Scientist: The target is a bacterial arylesterase, possibly just one domain of it: MGDGVIVAFGDSLTAGLGVAPDEAYPARLEERLRREGYPYRVVNAGVSGDTTAGALRRVDWVLRAHPDVVIVALGANDGLRGQSVAAMRGNLEAIVARLKKAGARVLLTGMRLPPNSGVLLAPFLLEDVAAVARLNQPDAIHPNAEGQRVIADRLWPYLVPLLRRTG

Our starting design is an 84-residue minibinder: SNENYKMLLVFVTMLARKEEGVSVKKALEYIKELPKDIAKAGGTDKAIIKALLKLVKKVKKEGNYSLAKKLFKFYKFYKELVES

The two are predicted to dock like this:
Amino acid sequence: MGDGVIVAFGDSLTAGLGVAPDEAYPARLEERLRREGYPYRVVNAGVSGDTTAGALRRVDWVLRAHPDVVIVALGANDGLRGQSVAAMRGNLEAIVARLKKAGARVLLTGMRLPPNSGVLLAPFLLEDVAAVARLNQPDAIHPNAEGQRVIADRLWPYLVPLLRRTG
Amino acid sequence: SNENYKMLLVFVTMLARKEEGVSVKKALEYIKELPKDIAKAGGTDKAIIKALLKLVKKVKKEGNYSLAKKLFKFYKFYKELVES
């Protein structure tokens, strides 16, 4: 009936820190979805600085969007803060379990989880962007608008298999 | 292997850039040396752990004890991640 819903659930990379909202990778994915005939909208649920614990505390807010697909891109801030790996993995497992119980398909990217998590795994989001000066802002760590486009392009082939088409 | 190396670059750069007084040029200098050490050791998780610890010692010798502490926390995180 209405459009399907994809939620991009992540940190500053997902939020699009330092770029316009329509330049962040979630918006780039939405643009391509519409262009290629996939009836989905993308909700940007990125929060700068977010850890897996912080994300777990707000997962019920994500579920209010009734997402069909959730892109989970978390763990970097856990690593930057030297948090317990066991705690990070437990939080990610709890997030994934809640999303799947609510009927969402999950695309997990970012920090590695055990291979038996029952979700589709995408490669590290920054693989094609890391240390490429022209794709990053002057801080050398946050992607610029073109870097965000590269991230969206990287995610695309992993996202499409989780979608339905119109008609 | 290549993904783990790229992840290392991002984390080292982020930690260095969050540190007061560390320029973009200096942060990039820290990551410039990592590829050689990791490649020579075959790009294994053990090579990455060794490179991180070597970097911690270098930063400590340069007198940036705050950054050295943050890098050491990340080294412990990474070691736990690959060993579990």
């Amino acid at each position: 009936m209405g459009d399907g819903v994809i939620v991009a659930f992540g940190d500053s990379l997902t939020a699009g820190l330092g770029v316009a909202p329509d330049e962040a990778y979630p918006a780039r994915l939405e643009e391509r979805l519409r262009r290629e005939g996939y009836p989905y909208r993308v909700v940007n649920a990125g929060v700068s600085g977010d850890t897996t614990a912080g994300a777990l505390r707000r997962v019920d807010w994500v579920l209010r969007a009734h997402p069909d697909v959730v892109i989970v891109a978390l763990g970097a801030n856990d690593g930057l803060r030297g948090q317990s790996v066991a705690a990070m993995r437990g939080n990610l497992e709890a997030i994934v379990a809640r999303l799947k119980k609510a009927g969402a398909r999950v695309l997990l990217t970012g920090m590695r989880l055990p291979p038996n998590s029952g979700v589709l795994l995408a490669p590290f989001l920054l693989e094609d962007v890391a240390a490429v000066a022209r794709l990053n802002q002057p801080d050398a760590i946050h992607p610029n608008a073109e870097g965000q486009r590269v991230i969206a392009d990287r995610l695309w082939p992993y996202l499409v298999p989780l979608l339905r088409r119109t008609g | 292997s290549n993904e783990n190396y790229k992840m290392l670059l991002v984390f080292v750069t982020m930690l260095a850039r969050k540190e007061e007084g560390v320029s973009v040029k200096k942060a990039l200098e820290y990551i410039k040396e990592l590829p050689k050490d990791i490649a020579k050791a075959g790009g294994t998780d053990k090579a990455i752990i060794k490179a991180l610890l070597k970097l911690v010692k270098k930063v400590k010798k340069e007198g940036n004890y705050s950054l050295a502490k943050k890098l050491f926390k990340f080294y412990k995180f990474y070691k736990e991640l690959v060993e579990s």

Where does it sit?

Colleague: Its first helix lies across a hydrophobic surface that includes target L80, M111, F124 and I141, while its fourth helix meets target V85 and M88. All structures here are predictions, and every outcome is computed from them rather than measured.

Scientist: What do M7S and F11Y do in the binder's first helix?

Colleague: Predicted binding is far stronger. The binder shifts, and Y11 hydrogen-bonds to target S12 amid target L13, A76, F124, L126 and I141, plausibly a good setting for a ring with a polar tip. The smaller S7 meets target L126, while binder L8 gains target A76, M111 and F124. Neither mutation can take sole credit, and both enter the working design.

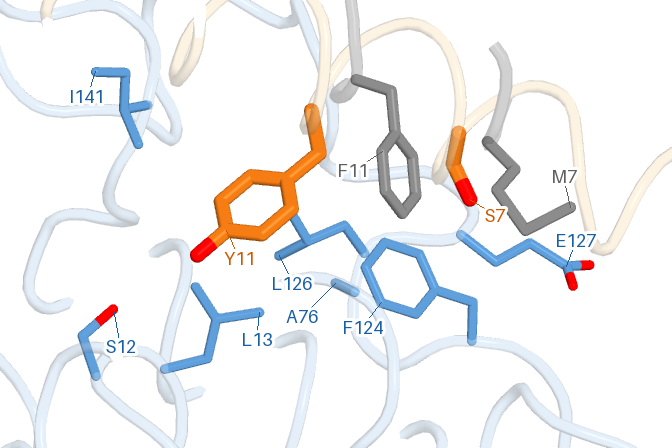
F11Y and M7S near target S12, F124 and L126, with old side chains gray, new ones orange and target residues blue. Each close-up shows one of several predicted models, with close polar atoms joined by dashes; the description keeps to bonds found in a majority of the models.

Scientist: What about E3F, I48Q and Y65K?

Colleague: That mutant ranks far worse. F3 removes a negative charge near target E127 and reaches target M111, but the binder moves and its L8 loses its packing. Binder positions 48 and 65, in the third and fourth helices, make no lasting contact either way.

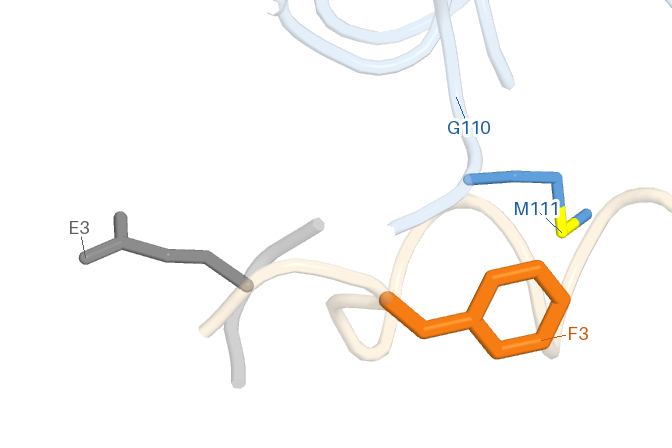
E3F near target G110 and M111, with the old binder laid onto the new pose.

Scientist: And R17Q in the first helix, with K70N and F74Y in the fourth?

Colleague: The modelled interface deteriorates sharply. Q17 keeps the hydrogen bond to target D139's backbone, and Y74 stays against target G79. N70 removes a like charge near target R81 but lets go of target L80. Another shift strips binder L8 of its contacts, which may explain the drop.

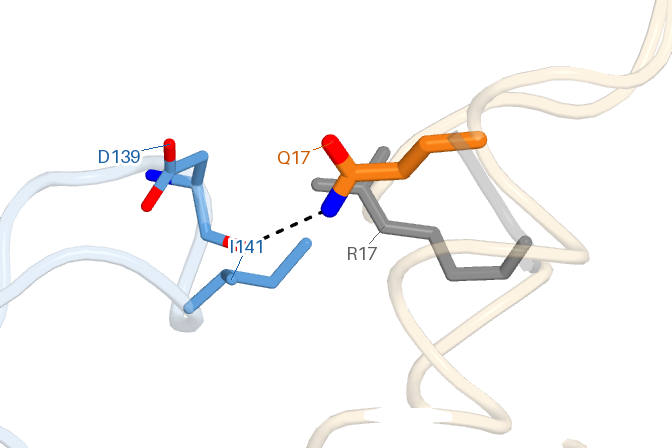
R17Q beside target D139 and I141.

Scientist: Suppose two lysines change, K18I and K73Q?

Colleague: Together they are expected to hurt a lot. I18 only grazes target I141, where the lysine packed, and binder L15 loses that residue too. Yet binder M14 picks it up, and Q73 hydrogen-bonds to target L80's backbone, so the contacts don't fully explain the loss.

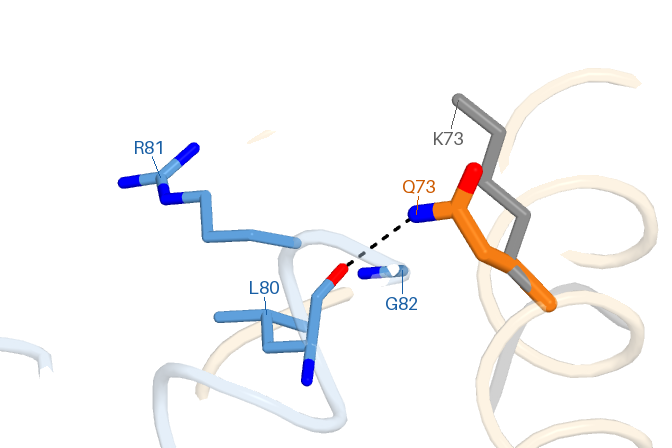
K73Q beside target L80, R81 and G82.

Scientist: How do L15R, A16G and F77Y fare?

Colleague: Predicted binding is much weaker. R15 still touches target L80 and I141, but brings charge to hydrophobic partners. G16 loses a faint touch on target L80 and may loosen the helix. Y77 drops target D78, and binder E19 loses its salt bridge with target R81.

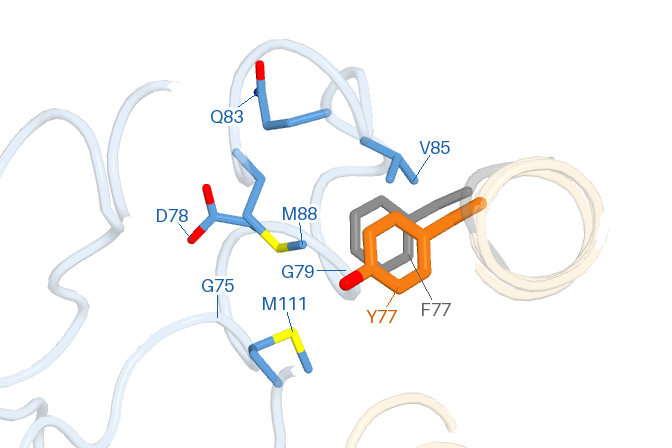
F77Y among target D78, G79, V85 and M88.

Scientist: What of K18R with F77V?

Colleague: This mutant ranks worse. R18 preserves the contact with target I141. But F77 spreads over target D78, G79, V85 and M88, whereas valine reaches only target G82, suggesting it is too small for that patch.

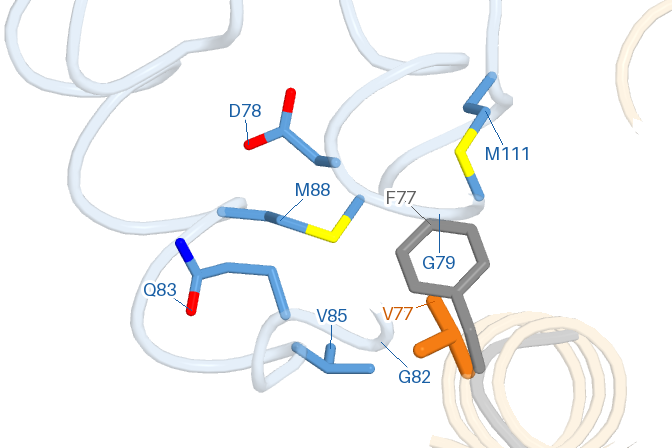
F77V near target G79, G82, V85 and M88.

Scientist: Take E19I, plus L81K and S84Y at the binder's tail.

Colleague: By the model, that is far less likely to bind. No reliable placement emerges, so the new contacts are unknown. In the working design, E19 pairs with target R81, L81 rests on target V85, and S84 hydrogen-bonds to target R89; disturbing these could be costly.

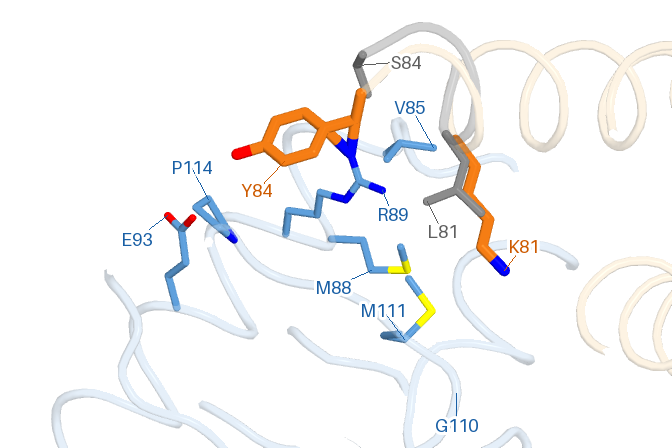
L81K and S84Y with target V85, M88 and R89.

Scientist: What happens with Y11R, E19D and V24E?

Colleague: The mutant ranks much worse. R11 forms a salt bridge with target D11, but retains only target L126 of tyrosine's partners, probably a poor trade. The shorter D19 no longer reaches target R81, and binder L8 comes away. In the second helix, E24 puts an acid against target D139.

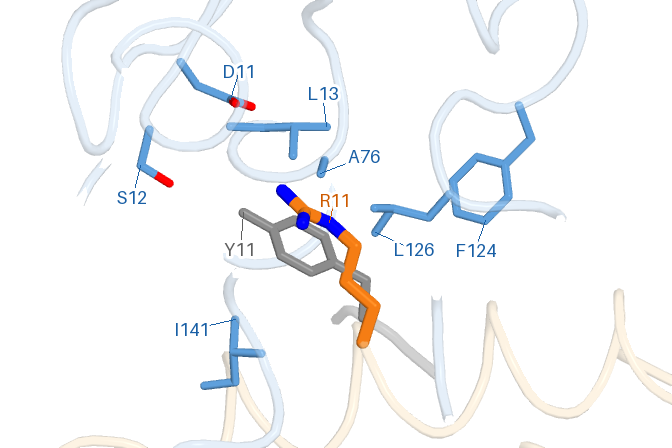
Y11R among target D11, S12 and L126.

Scientist: And F77H with E80I, both in the fourth helix?

Colleague: Predicted binding weakens greatly. H77 exchanges contact with target D78 for a hydrogen bond to target Q83's backbone. I80 still touches target V85, but cannot make glutamate's hydrogen bonds to the backbone of target V85 and A86. Either that loss or the more polar ring could be responsible.

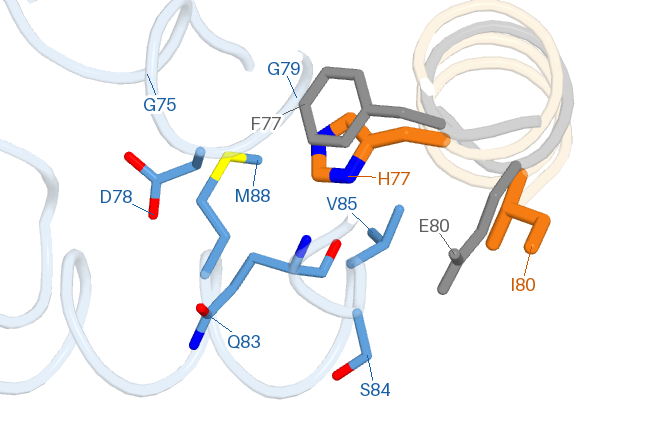
F77H and E80I near target D78, Q83 and V85.

Scientist: Back in the first helix, what about S7L, M14K and R17H?

Colleague: The modelled interface deteriorates badly. L7 moves onto target F124, K14 leaves target A140 for target L80 and I141, and H17 gives up the bond to target D139. The binder shifts and its L8 loses its packing, perhaps crowded out by the bulkier neighbour.

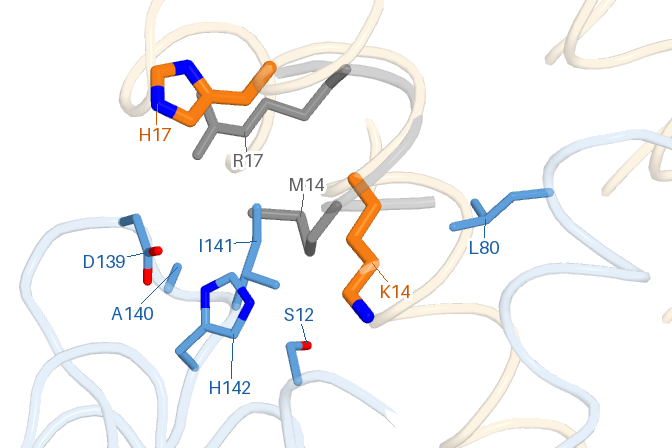
M14K and R17H near target L80, D139, A140 and I141.

Scientist: How about Y11L, A16G and K73I?

Colleague: They rank far worse, with no dependable bound arrangement. A16 and K73 only brush the target in the working design, so losing Y11's ring and its bond to target S12 is a natural suspect, though glycine may also destabilize the helix.

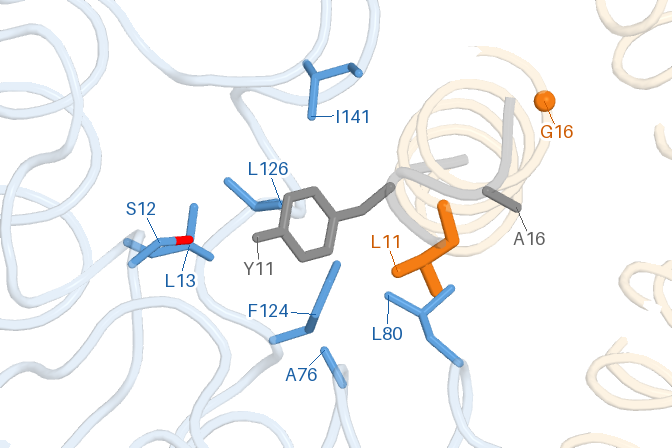
Y11L and A16G with target S12, L80 and F124.

Scientist: What do L8F, M14L and S84E give?

Colleague: Weaker predicted binding. F8 keeps leucine's partners and adds target G75, L14 stays on target A140, and E84 makes a salt bridge with target R89. Binder E80 loses its bond to target V85's backbone, but otherwise the contacts offer little explanation.

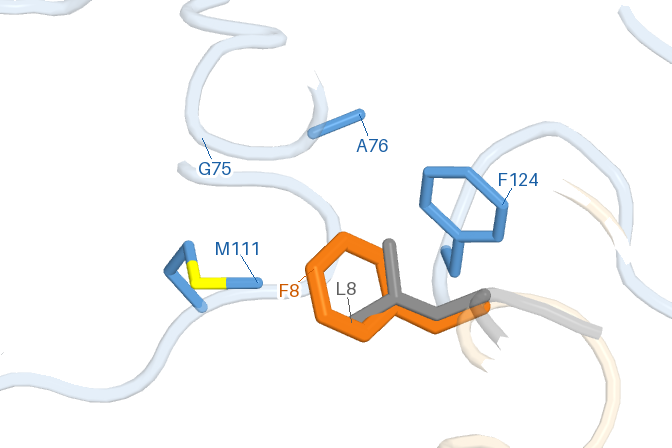
L8F among target G75, A76, M111 and F124.

Scientist: And S7A, M14L and R17M?

Colleague: The modelled interface improves. A7 switches from target L126 to F124, and L14 from target A140 to I141. M17 makes no lasting contact, giving up the bond to target D139, but binder K18 now forms a salt bridge there. Binder V12 gains target A76, and binder L28 gains target A140. Compact hydrophobic side chains may seat the helix better, though no single mutation is isolated. All three join the working design.

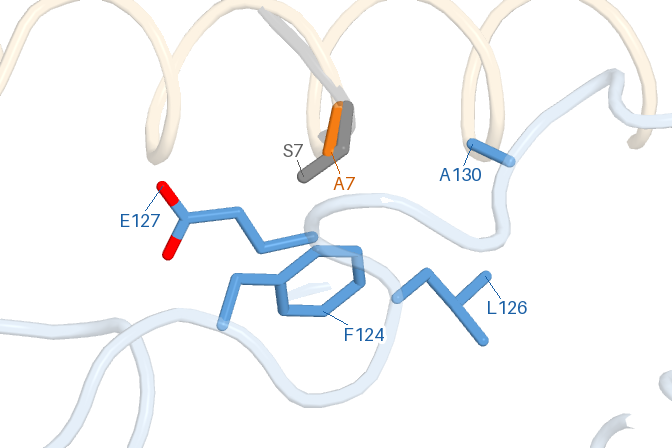
S7A beside target F124 and L126.

Scientist: From there, what do E3F and A16I do?

Colleague: They are expected to hurt severely, and the binder finds no convincing position. E3 and A16 only skim target E127 and L80, respectively, so lost contacts explain little. Larger hydrophobic groups may not fit these edges.

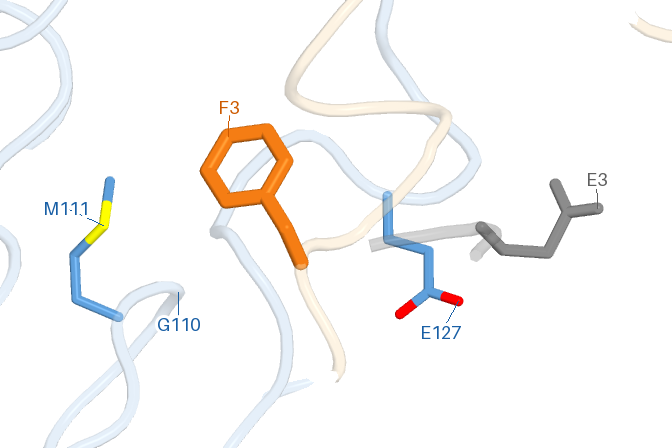
E3F near target G110, M111 and E127, with the mutant laid onto the earlier design's pose.

Scientist: What about Y5L with K18I?

Colleague: Predicted binding is essentially unchanged, so the working design stays. L5 loses the hydrogen bond to target R112, and I18 keeps target I141 but loses the salt bridge to target D139. Even binder Y11's bond to target S12 disappears, suggesting these polar contacts are dispensable here.

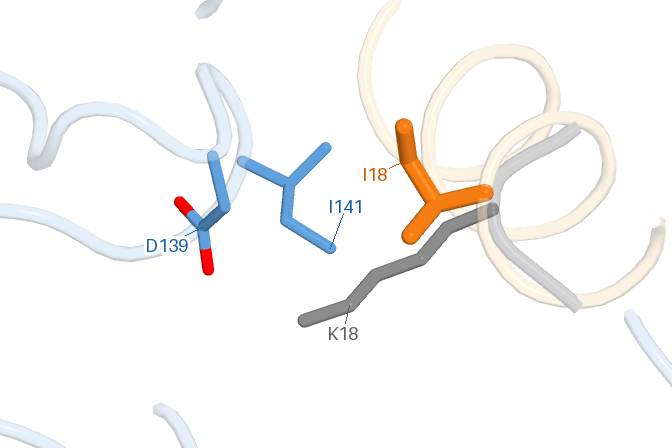
K18I beside target D139 and I141.

Scientist: And E3F, V10I and A16I together?

Colleague: That mutant is much less likely to bind, by the model, and cannot be placed reliably. V10 rests on target A130 in the working design. Enlarging it does not rescue the other two mutations, and its own effect is unclear.

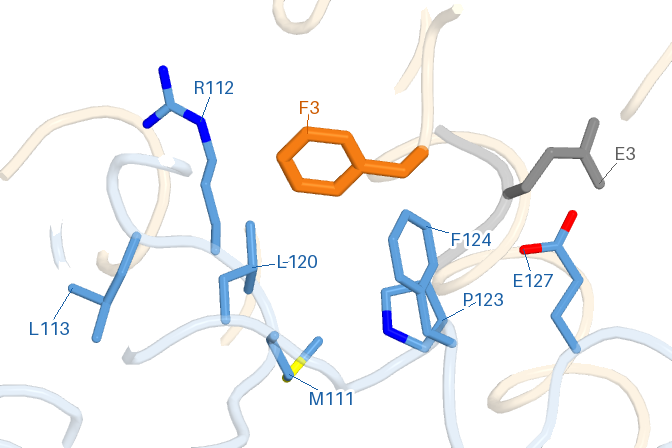
E3F with target M111, F124 and E127.

Scientist: Which design comes out best overall?

Colleague: The one carrying M7A, F11Y, M14L and R17M. It ranks far better than the start and has a confidently predicted interface: SNENYKALLVYVTLLAMKEEGVSVKKALEYIKELPKDIAKAGGTDKAIIKALLKLVKKVKKEGNYSLAKKLFKFYKFYKELVES

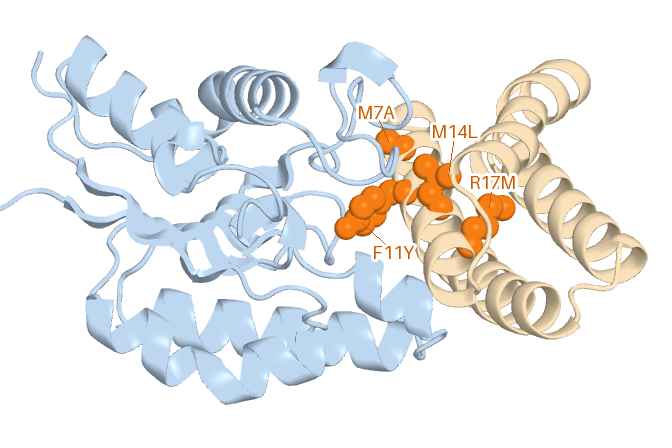
The final complex, with the target pale blue, the binder pale orange and side chains that differ from the start as orange spheres.

Scientist: So what does this target want from a binder?

Colleague: In the first helix, the predictions favor tyrosine at 11 near target S12, a small residue at 7, and leucine at 8 against target A76, M111 and F124. Leucines at 14 and 15 cover target I141, and glutamate at 19 pairs with target R81. In the fourth helix, they favor phenylalanine at 77 and leucine at 81 around target V85, with glutamate at 80 bonding to its backbone.

They argue against charge at binder positions 11, 14 or 15, smaller or more polar residues at 77, phenylalanine at 3, glycine or isoleucine at 16, and changes that dislodge binder L8. Since the mutations come in groups, each of these preferences is an inference.